Editing a minibinder against galactosyldiacylglycerol synthase

The target is galactosyldiacylglycerol synthase from Bacteroidota, possibly a single domain of it.

Target sequence: MVKIFDLESDQFIVDLTDEEFAALAEALEEDSIGDVDYYLHVTDVEFIEEQGTSVSLIAKLKAMLEGREDREIRFQRM

Starting binder sequence: QSVAERFERMRAIRAAVRELKARVRREHRELGITSAEELLRRQGPVLAELARRNRFTEEEVRNIFRIIYKKILRVLAQ

Computed backbone of the complex, before any changes:
Amino acid sequence: MVKIFDLESDQFIVDLTDEEFAALAEALEEDSIGDVDYYLHVTDVEFIEEQGTSVSLIAKLKAMLEGREDREIRFQRM
Amino acid sequence: QSVAERFERMRAIRAAVRELKARVRREHRELGITSAEELLRRQGPVLAELARRNRFTEEEVRNIFRIIYKKILRVLAQ
């Protein structure tokens, strides 16, 4: 389970399963060794959606953006 | 706009952001730079080179600059 927080306010946004987080990281080709902050842009969601990714992950990515063009988040593994 | 081109651009943008964030952390800790203006000014030539290599638009460059400025403020607040 991976918790996602707004980077600026530290407010909790959503949980991802380990599988959902792995899919996100693979789609974006991120290696977060030593750094837990993460830049998400609406174009990332569009690209991931076009790849046929699970409906659950797409809904959570849209929730992360909350209608914004972009958002910086941080993640926390449990 | 092709899917492949948009996907590749976002990959390049995230790589540039990651590189510049690492530079900010290193320059603050290893060179002792504590001025936000100086840390930001030092990233300009590097971002310009990355933008030329990756053909970033002016809007993309401004967005990267905004992200890095926020990172600088977080680093200095530590």

All structures and changes in binding described here are computed predictions, not measurements.

Step 1 changes the binder's R to L at position 14, in helix 1. R14 rests against target L28 and E30 and forms salt bridges with E30 and D44. The variant ranks worse than the starting design and cannot be placed reliably on the target. Leucine is shorter and uncharged, so it probably leaves these acidic residues without a partner.

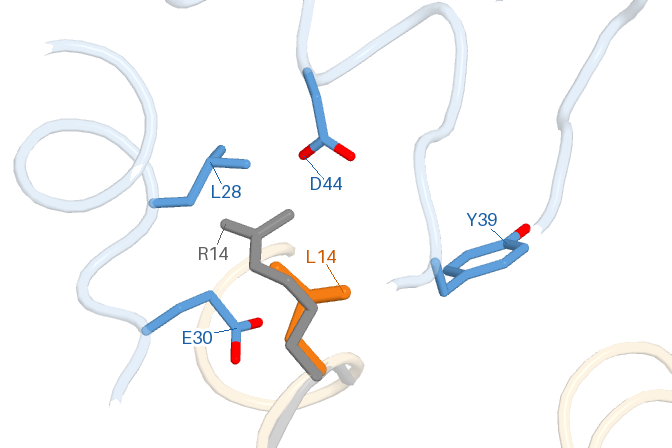
R to L at position 14, overlaid on the earlier pose near target L28, E30, Y39 and D44, with the old side chain gray, the new one orange and target residues blue. In every panel, a dashed line is a polar contact in that particular model; the text follows the consensus of the predictions, so the two can differ.

Step 2 makes two edits in helix 1, F to R at position 7 and K to R at position 21. F7 lies against target F47, while K21 pairs with target D37 and E72. The combination is expected to hurt, and its binding position is uncertain. Replacing an aromatic contact with a charged group is a plausible cause, though either edit could be responsible.

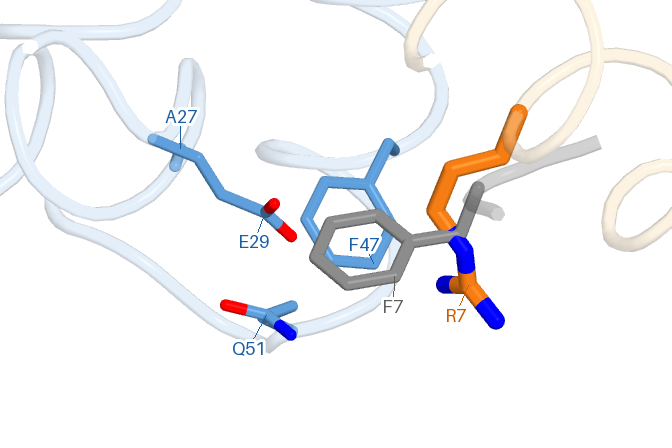
F to R at position 7, with target A27, E29, F47 and Q51.

Step 3 changes R to N at position 74, in helix 3, where the arginine touches target L7 and makes salt bridges with D37 and E72. The ranking is about the same, and the starting design remains the running best. N74 only grazes L7. The lost bridges appear dispensable, perhaps because other binder lysines serve the same acids.

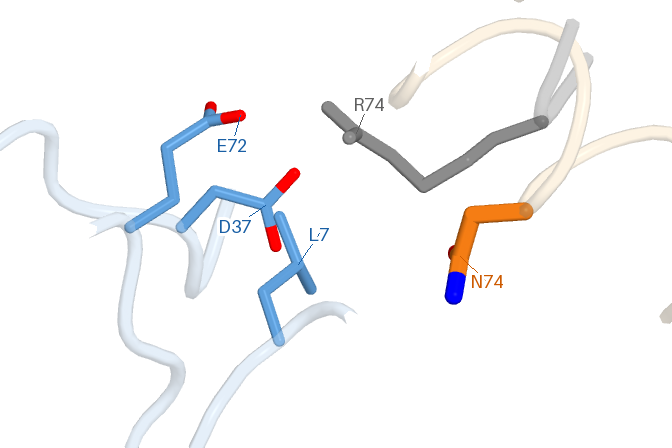
R to N at position 74, with target L7, D37 and E72.

Step 4 combines R to E at position 14 with R to Y at position 74. The former arginine pairs with target E30 and D44, the latter with D37 and E72. This design ranks worse, and no dependable complex emerges. Since R74 has already proved replaceable, suspicion falls on placing a negative charge among the acids around position 14.

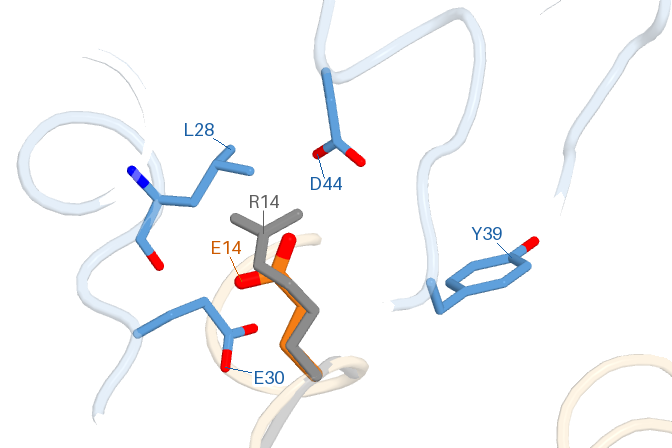
R to E at position 14, overlaid on the earlier pose near target L28, E30, Y39 and D44.

Step 5 brings M to H at position 10 and R to E at position 74. M10, in helix 1, nestles against target Y39, H41 and T43, and R74 faces D37 and E72. The edits are expected to hurt, leaving the binder without a convincing placement. A rigid, polar ring may fit poorly where methionine lay, and E74 may be repelled by the acids.

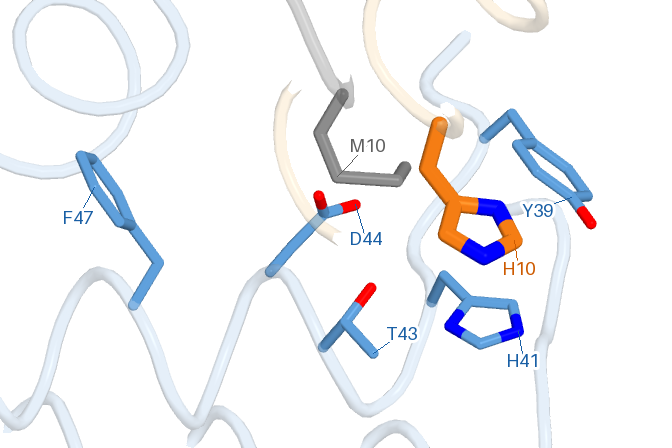
M to H at position 10, with target Y39, H41, T43, D44 and F47.

Step 6 changes M to D at position 10, again beside target Y39, H41 and T43, and R to Y at position 25, where helix 1 forms a salt bridge with target D35. The result ranks worse, with no trustworthy bound structure. Aspartate would bring a negative charge into a packing site near target D44, although the loss of R25 may also contribute.

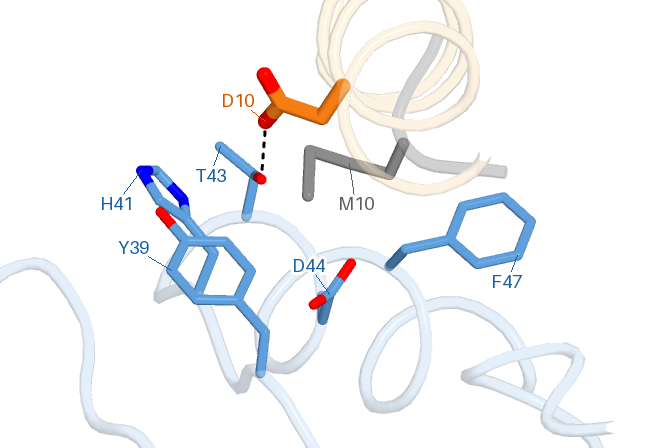
M to D at position 10, with target Y39, H41, T43, D44 and F47.

Step 7 pairs M to S at position 10 with R to V at position 74, replacing the side chains that meet target Y39, H41 and T43 and target L7, D37 and E72, respectively. It ranks worse, and the docking is again unresolved. Every polar replacement for M10 has come with another edit, but together they suggest that this site needs hydrophobic bulk.

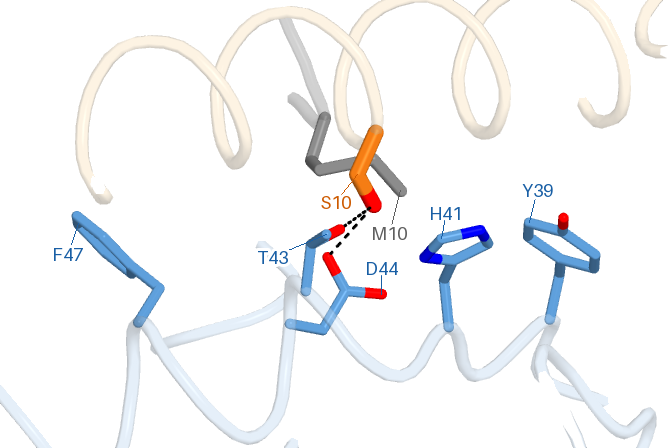
M to S at position 10, with target Y39, H41, T43, D44 and F47.

Step 8 changes F to H at position 7 and N to I at position 63. F7 contacts target F47, and N63, in helix 3, hydrogen bonds to target Y39. The pair is expected to help and becomes the running best. H7 keeps the F47 contact and adds hydrogen bonds to target D44 and the backbone of A27, while I63 lies against Y39. Either a ring with polar atoms or a nonpolar neighbor for the tyrosine could explain the gain.

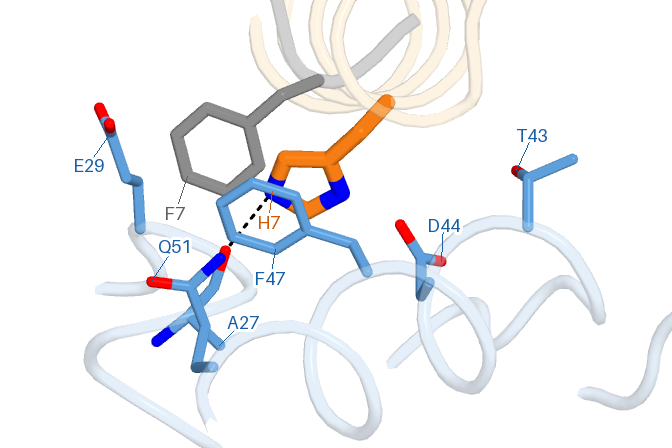
F to H at position 7, with target A27, E29, T43, D44, F47 and Q51.

Step 9 makes M to L at position 10 and I to R at position 67, in helix 3. In the running best, M10 touches target H41, and I67 touches Y39 and E72. Little change is expected, and the edits are not kept. L10 contacts H41 and T43, consistent with a preference for hydrophobic residues there. R67 stays against Y39 and gains a salt bridge with target E30, without net benefit.

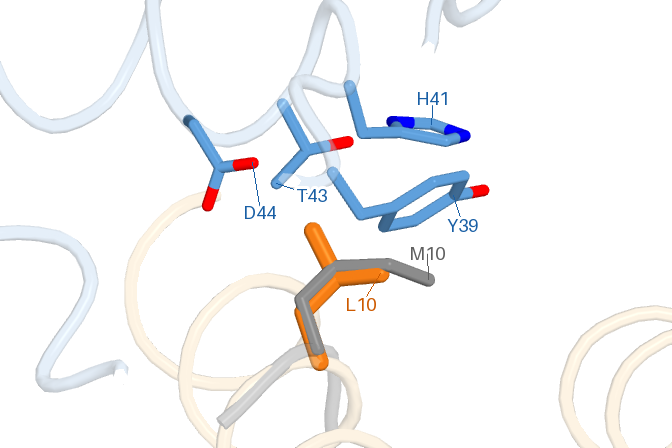
M to L at position 10, with target Y39, H41, T43 and D44.

Step 10 changes R to M at position 18, in helix 1. R18 pairs with target E30 and hydrogen bonds to the backbone of E29. The variant ranks about level with the running best, which stays. M18 makes no lasting contact with the target, but binder R14 picks up a salt bridge with E30, which may compensate.

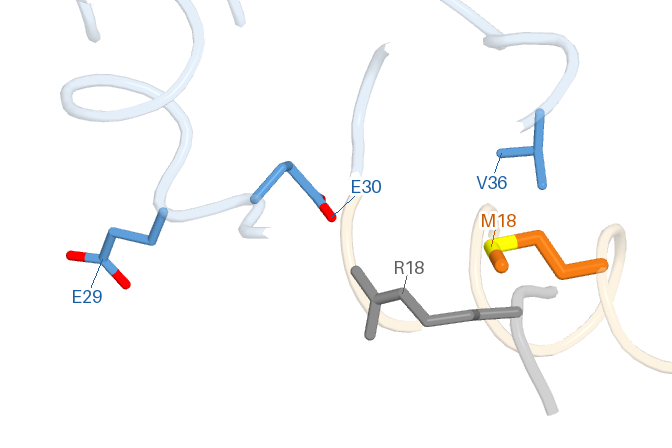
R to M at position 18, with target E29, E30 and V36.

Step 11 changes R to K at position 11, where helix 1 leans on target E29 and forms a salt bridge with it. Lysine ranks better and is carried forward. K11 makes the same contacts, and binder M10 now touches target D44. This edit alone accounts for the improvement, but the contacts offer little explanation.

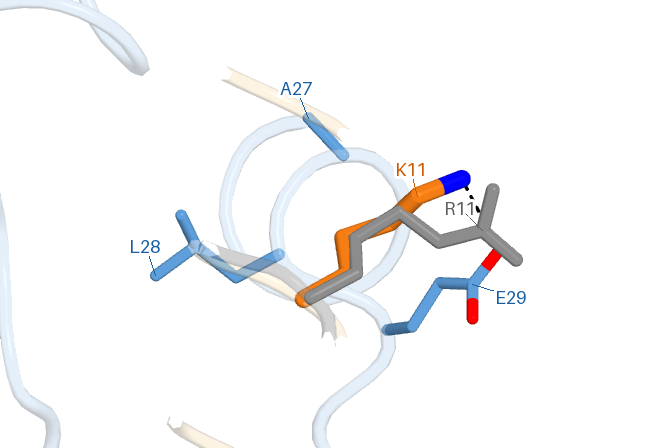
R to K at position 11, with target A27, L28 and E29.

Step 12 combines R to K at position 18 with I to V at position 67. R18 engages target E29 and E30, and I67 sits against Y39 and E72. Together the edits are expected to hurt. K18 pairs with target D31 instead, while V67 keeps the same neighbors with less bulk. Because methionine was tolerated at position 18, losing the E30 bridge is an incomplete explanation, and looser packing may matter.

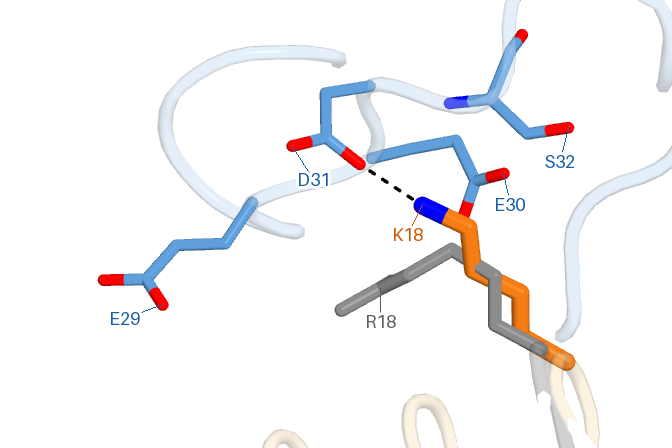
R to K at position 18, with target E29, E30, D31 and S32.

Step 13 makes three edits in helix 1: H to Y at position 7, A to L at position 12 and R to E at position 29. H7 contacts target A27, D44 and F47, while the other two have no regular partner on the target. The design ranks better and becomes the running best. Y7 gives up D44 but retains the A27 backbone hydrogen bond and the F47 contact. Its larger ring may fill the site better, though binder L12 and E29, still off the interface, could act through the helix itself.

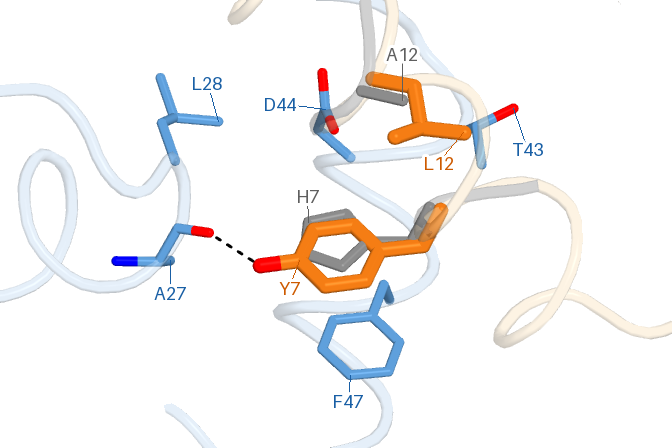
H to Y at position 7 and A to L at position 12, with target A27, L28, T43, D44 and F47.

Step 14 changes V to F at position 3 and R to Y at position 74. V3, near the start of helix 1, fits against target E46, F47 and E50, and binder R74 now touches only L7. The variant ranks worse. F3 loses F47, and binder R6 and M10 lose contacts with target T43, while Y74 spreads onto target L7, V36 and R74. The bulky ring at position 3 may displace helix 1, although the edits cannot be separated.

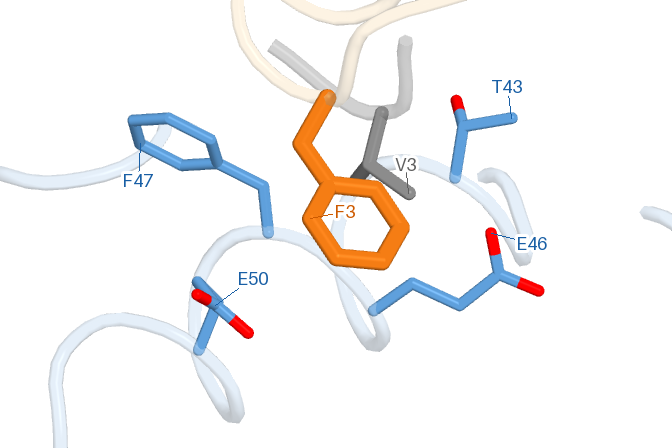
V to F at position 3, with target T43, E46, F47 and E50.

Step 15 changes V to I at position 17, in helix 1, and Q to T at position 43, in helix 2. Neither original residue consistently touches the target. These edits are expected to help, and both enter the running best. I17 reaches target Y39, which binder M10 now also contacts, while binder T43 stays off the interface. Fuller packing around the tyrosine is the likeliest reason, though neither edit is tested alone.

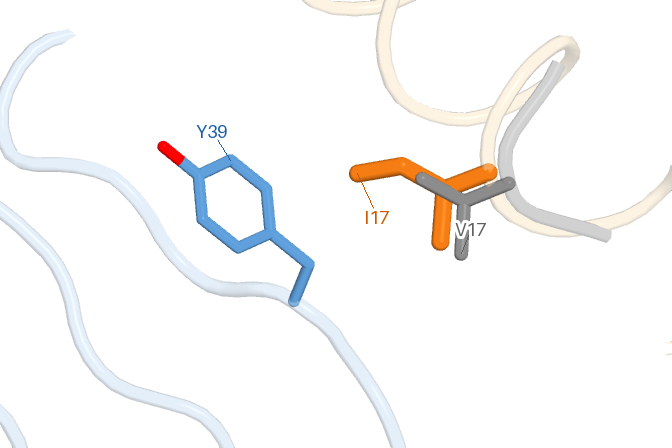
V to I at position 17, with target Y39.

Step 16 changes R to N at position 14. Here the arginine lies against target L28 and Y39, hydrogen bonds to their backbones and forms a salt bridge with D44. The variant ranks far worse. N14 contacts only target Y38, to which it hydrogen bonds. Like leucine and glutamate, asparagine lacks the reach and positive charge that seem to tie this site together.

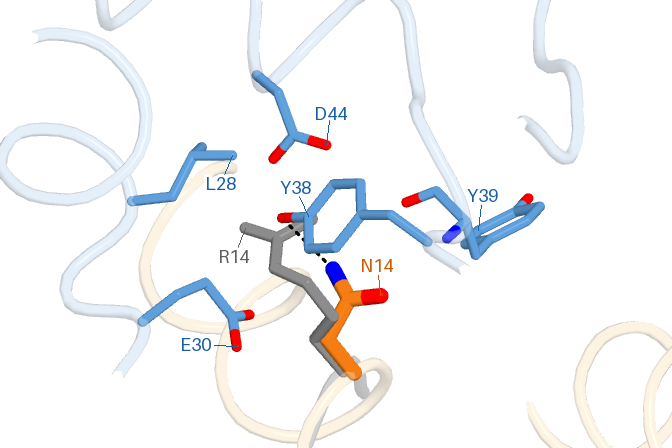
R to N at position 14, with target L28, E30, Y38, Y39 and D44.

Step 17 combines A to D at position 4, R to E at position 6 and K to Q at position 21, all in helix 1. A4 brushes target F47, R6 bonds with T43 and E46, and K21 pairs with D37 and E72. The set is expected to hurt greatly. D4 ends up near target E50 and E6 near E46, while Q21 has just a hydrogen bond to D37. Repulsion and lost salt bridges probably add up.

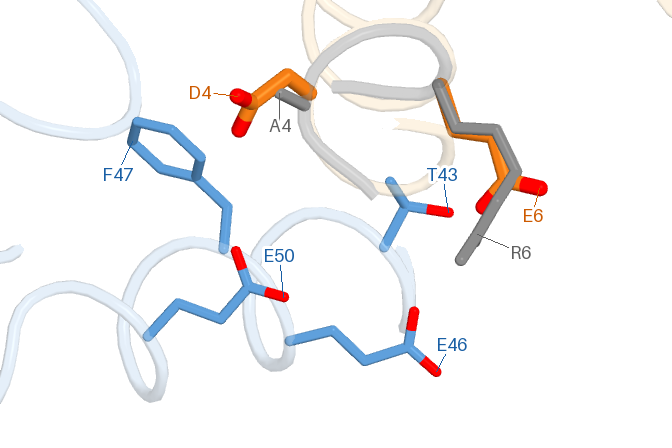
R to E at position 6 and A to D at position 4, with target T43, E46, F47 and E50.

Step 18 makes R to E at position 18, K to R at position 21 and I to L at position 67. R18 pairs with target E30, K21 pairs with D37 and E72, and I67 touches Y39 and E72. The design ranks worse. L67 keeps its neighbors, but R21 bridges only to D37, and E18 sits close to that same acid. Charge repulsion may contribute, as may the loss of binder R14's hydrogen bond to the target L28 backbone.

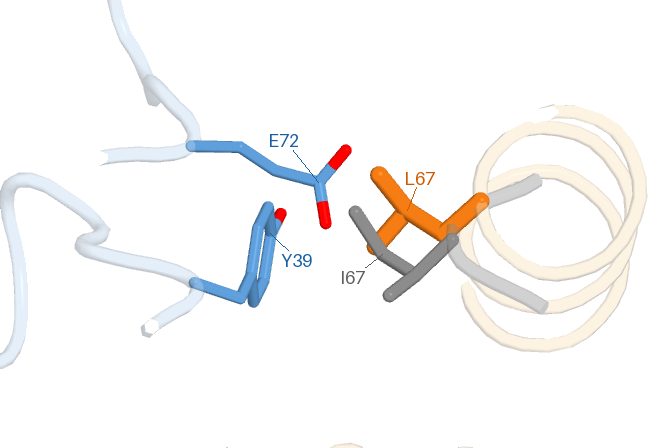
I to L at position 67, with target Y39 and E72.

Step 19 changes Y to H at position 7, R to K at position 18 and A to E at position 36, in helix 2. Y7 contacts target A27 and F47, R18 pairs with E30, and A36 has no stable target contact. The edits are expected to hurt. H7 keeps the tyrosine's partners, K18 merely skims target D31, S32 and D35, and E36 remains off the interface. Binder R6 and R14 lose hydrogen bonds to target T43 and L28, suggesting a less well seated helix, but no single edit can be blamed.

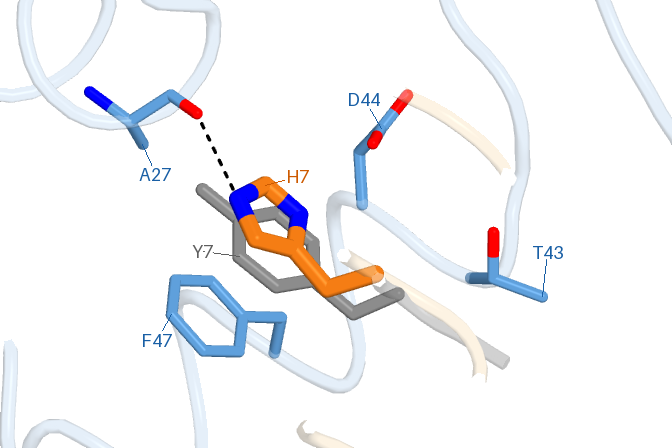
Y to H at position 7, with target A27, T43, D44 and F47.

The best design overall comes from step 15. It carries Y7, K11, L12, I17, E29, T43 and I63, ranks far better than the start, and has a confidently predicted interface.

Final binder sequence: QSVAERYERMKLIRAAIRELKARVRREHEELGITSAEELLRRTGPVLAELARRNRFTEEEVRIIFRIIYKKILRVLAQ

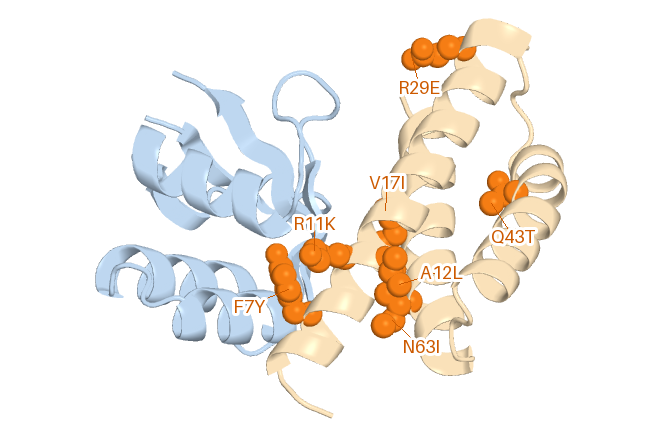
The whole final complex, with the target pale blue, the binder pale orange and side chains that differ from the start as orange spheres.

The predictions favor a binder that covers the target's exposed aromatic residues and meets the surrounding acids with positive charge. The clearest requirement is arginine at position 14, reaching target D44 and the backbones of L28 and Y39. Around target Y39 and H41, the favored arrangement is methionine at position 10, where leucine also appears acceptable, with isoleucines at 17, 63 and 67. Target F47 is best served by a compact valine at position 3 and an aromatic residue at 7 that can hydrogen bond to the A27 backbone, with tyrosine in the best design.

Around this core, the predictions favor binder R6 facing target E46, K11 facing E29, and K21 facing D37 and E72. The best design also pairs binder R25, R66 and K70 with target D35, D70 and E8, though their individual worth is untested. Binder R18 and R74 can each give way to a neutral residue at little predicted cost, but the designs with lysine at 18 rank worse. The features to avoid, mostly inferred from combined edits, are acidic residues facing the target's acids, polar residues at position 10, a bulky ring at position 3 and, above all, the loss of R14.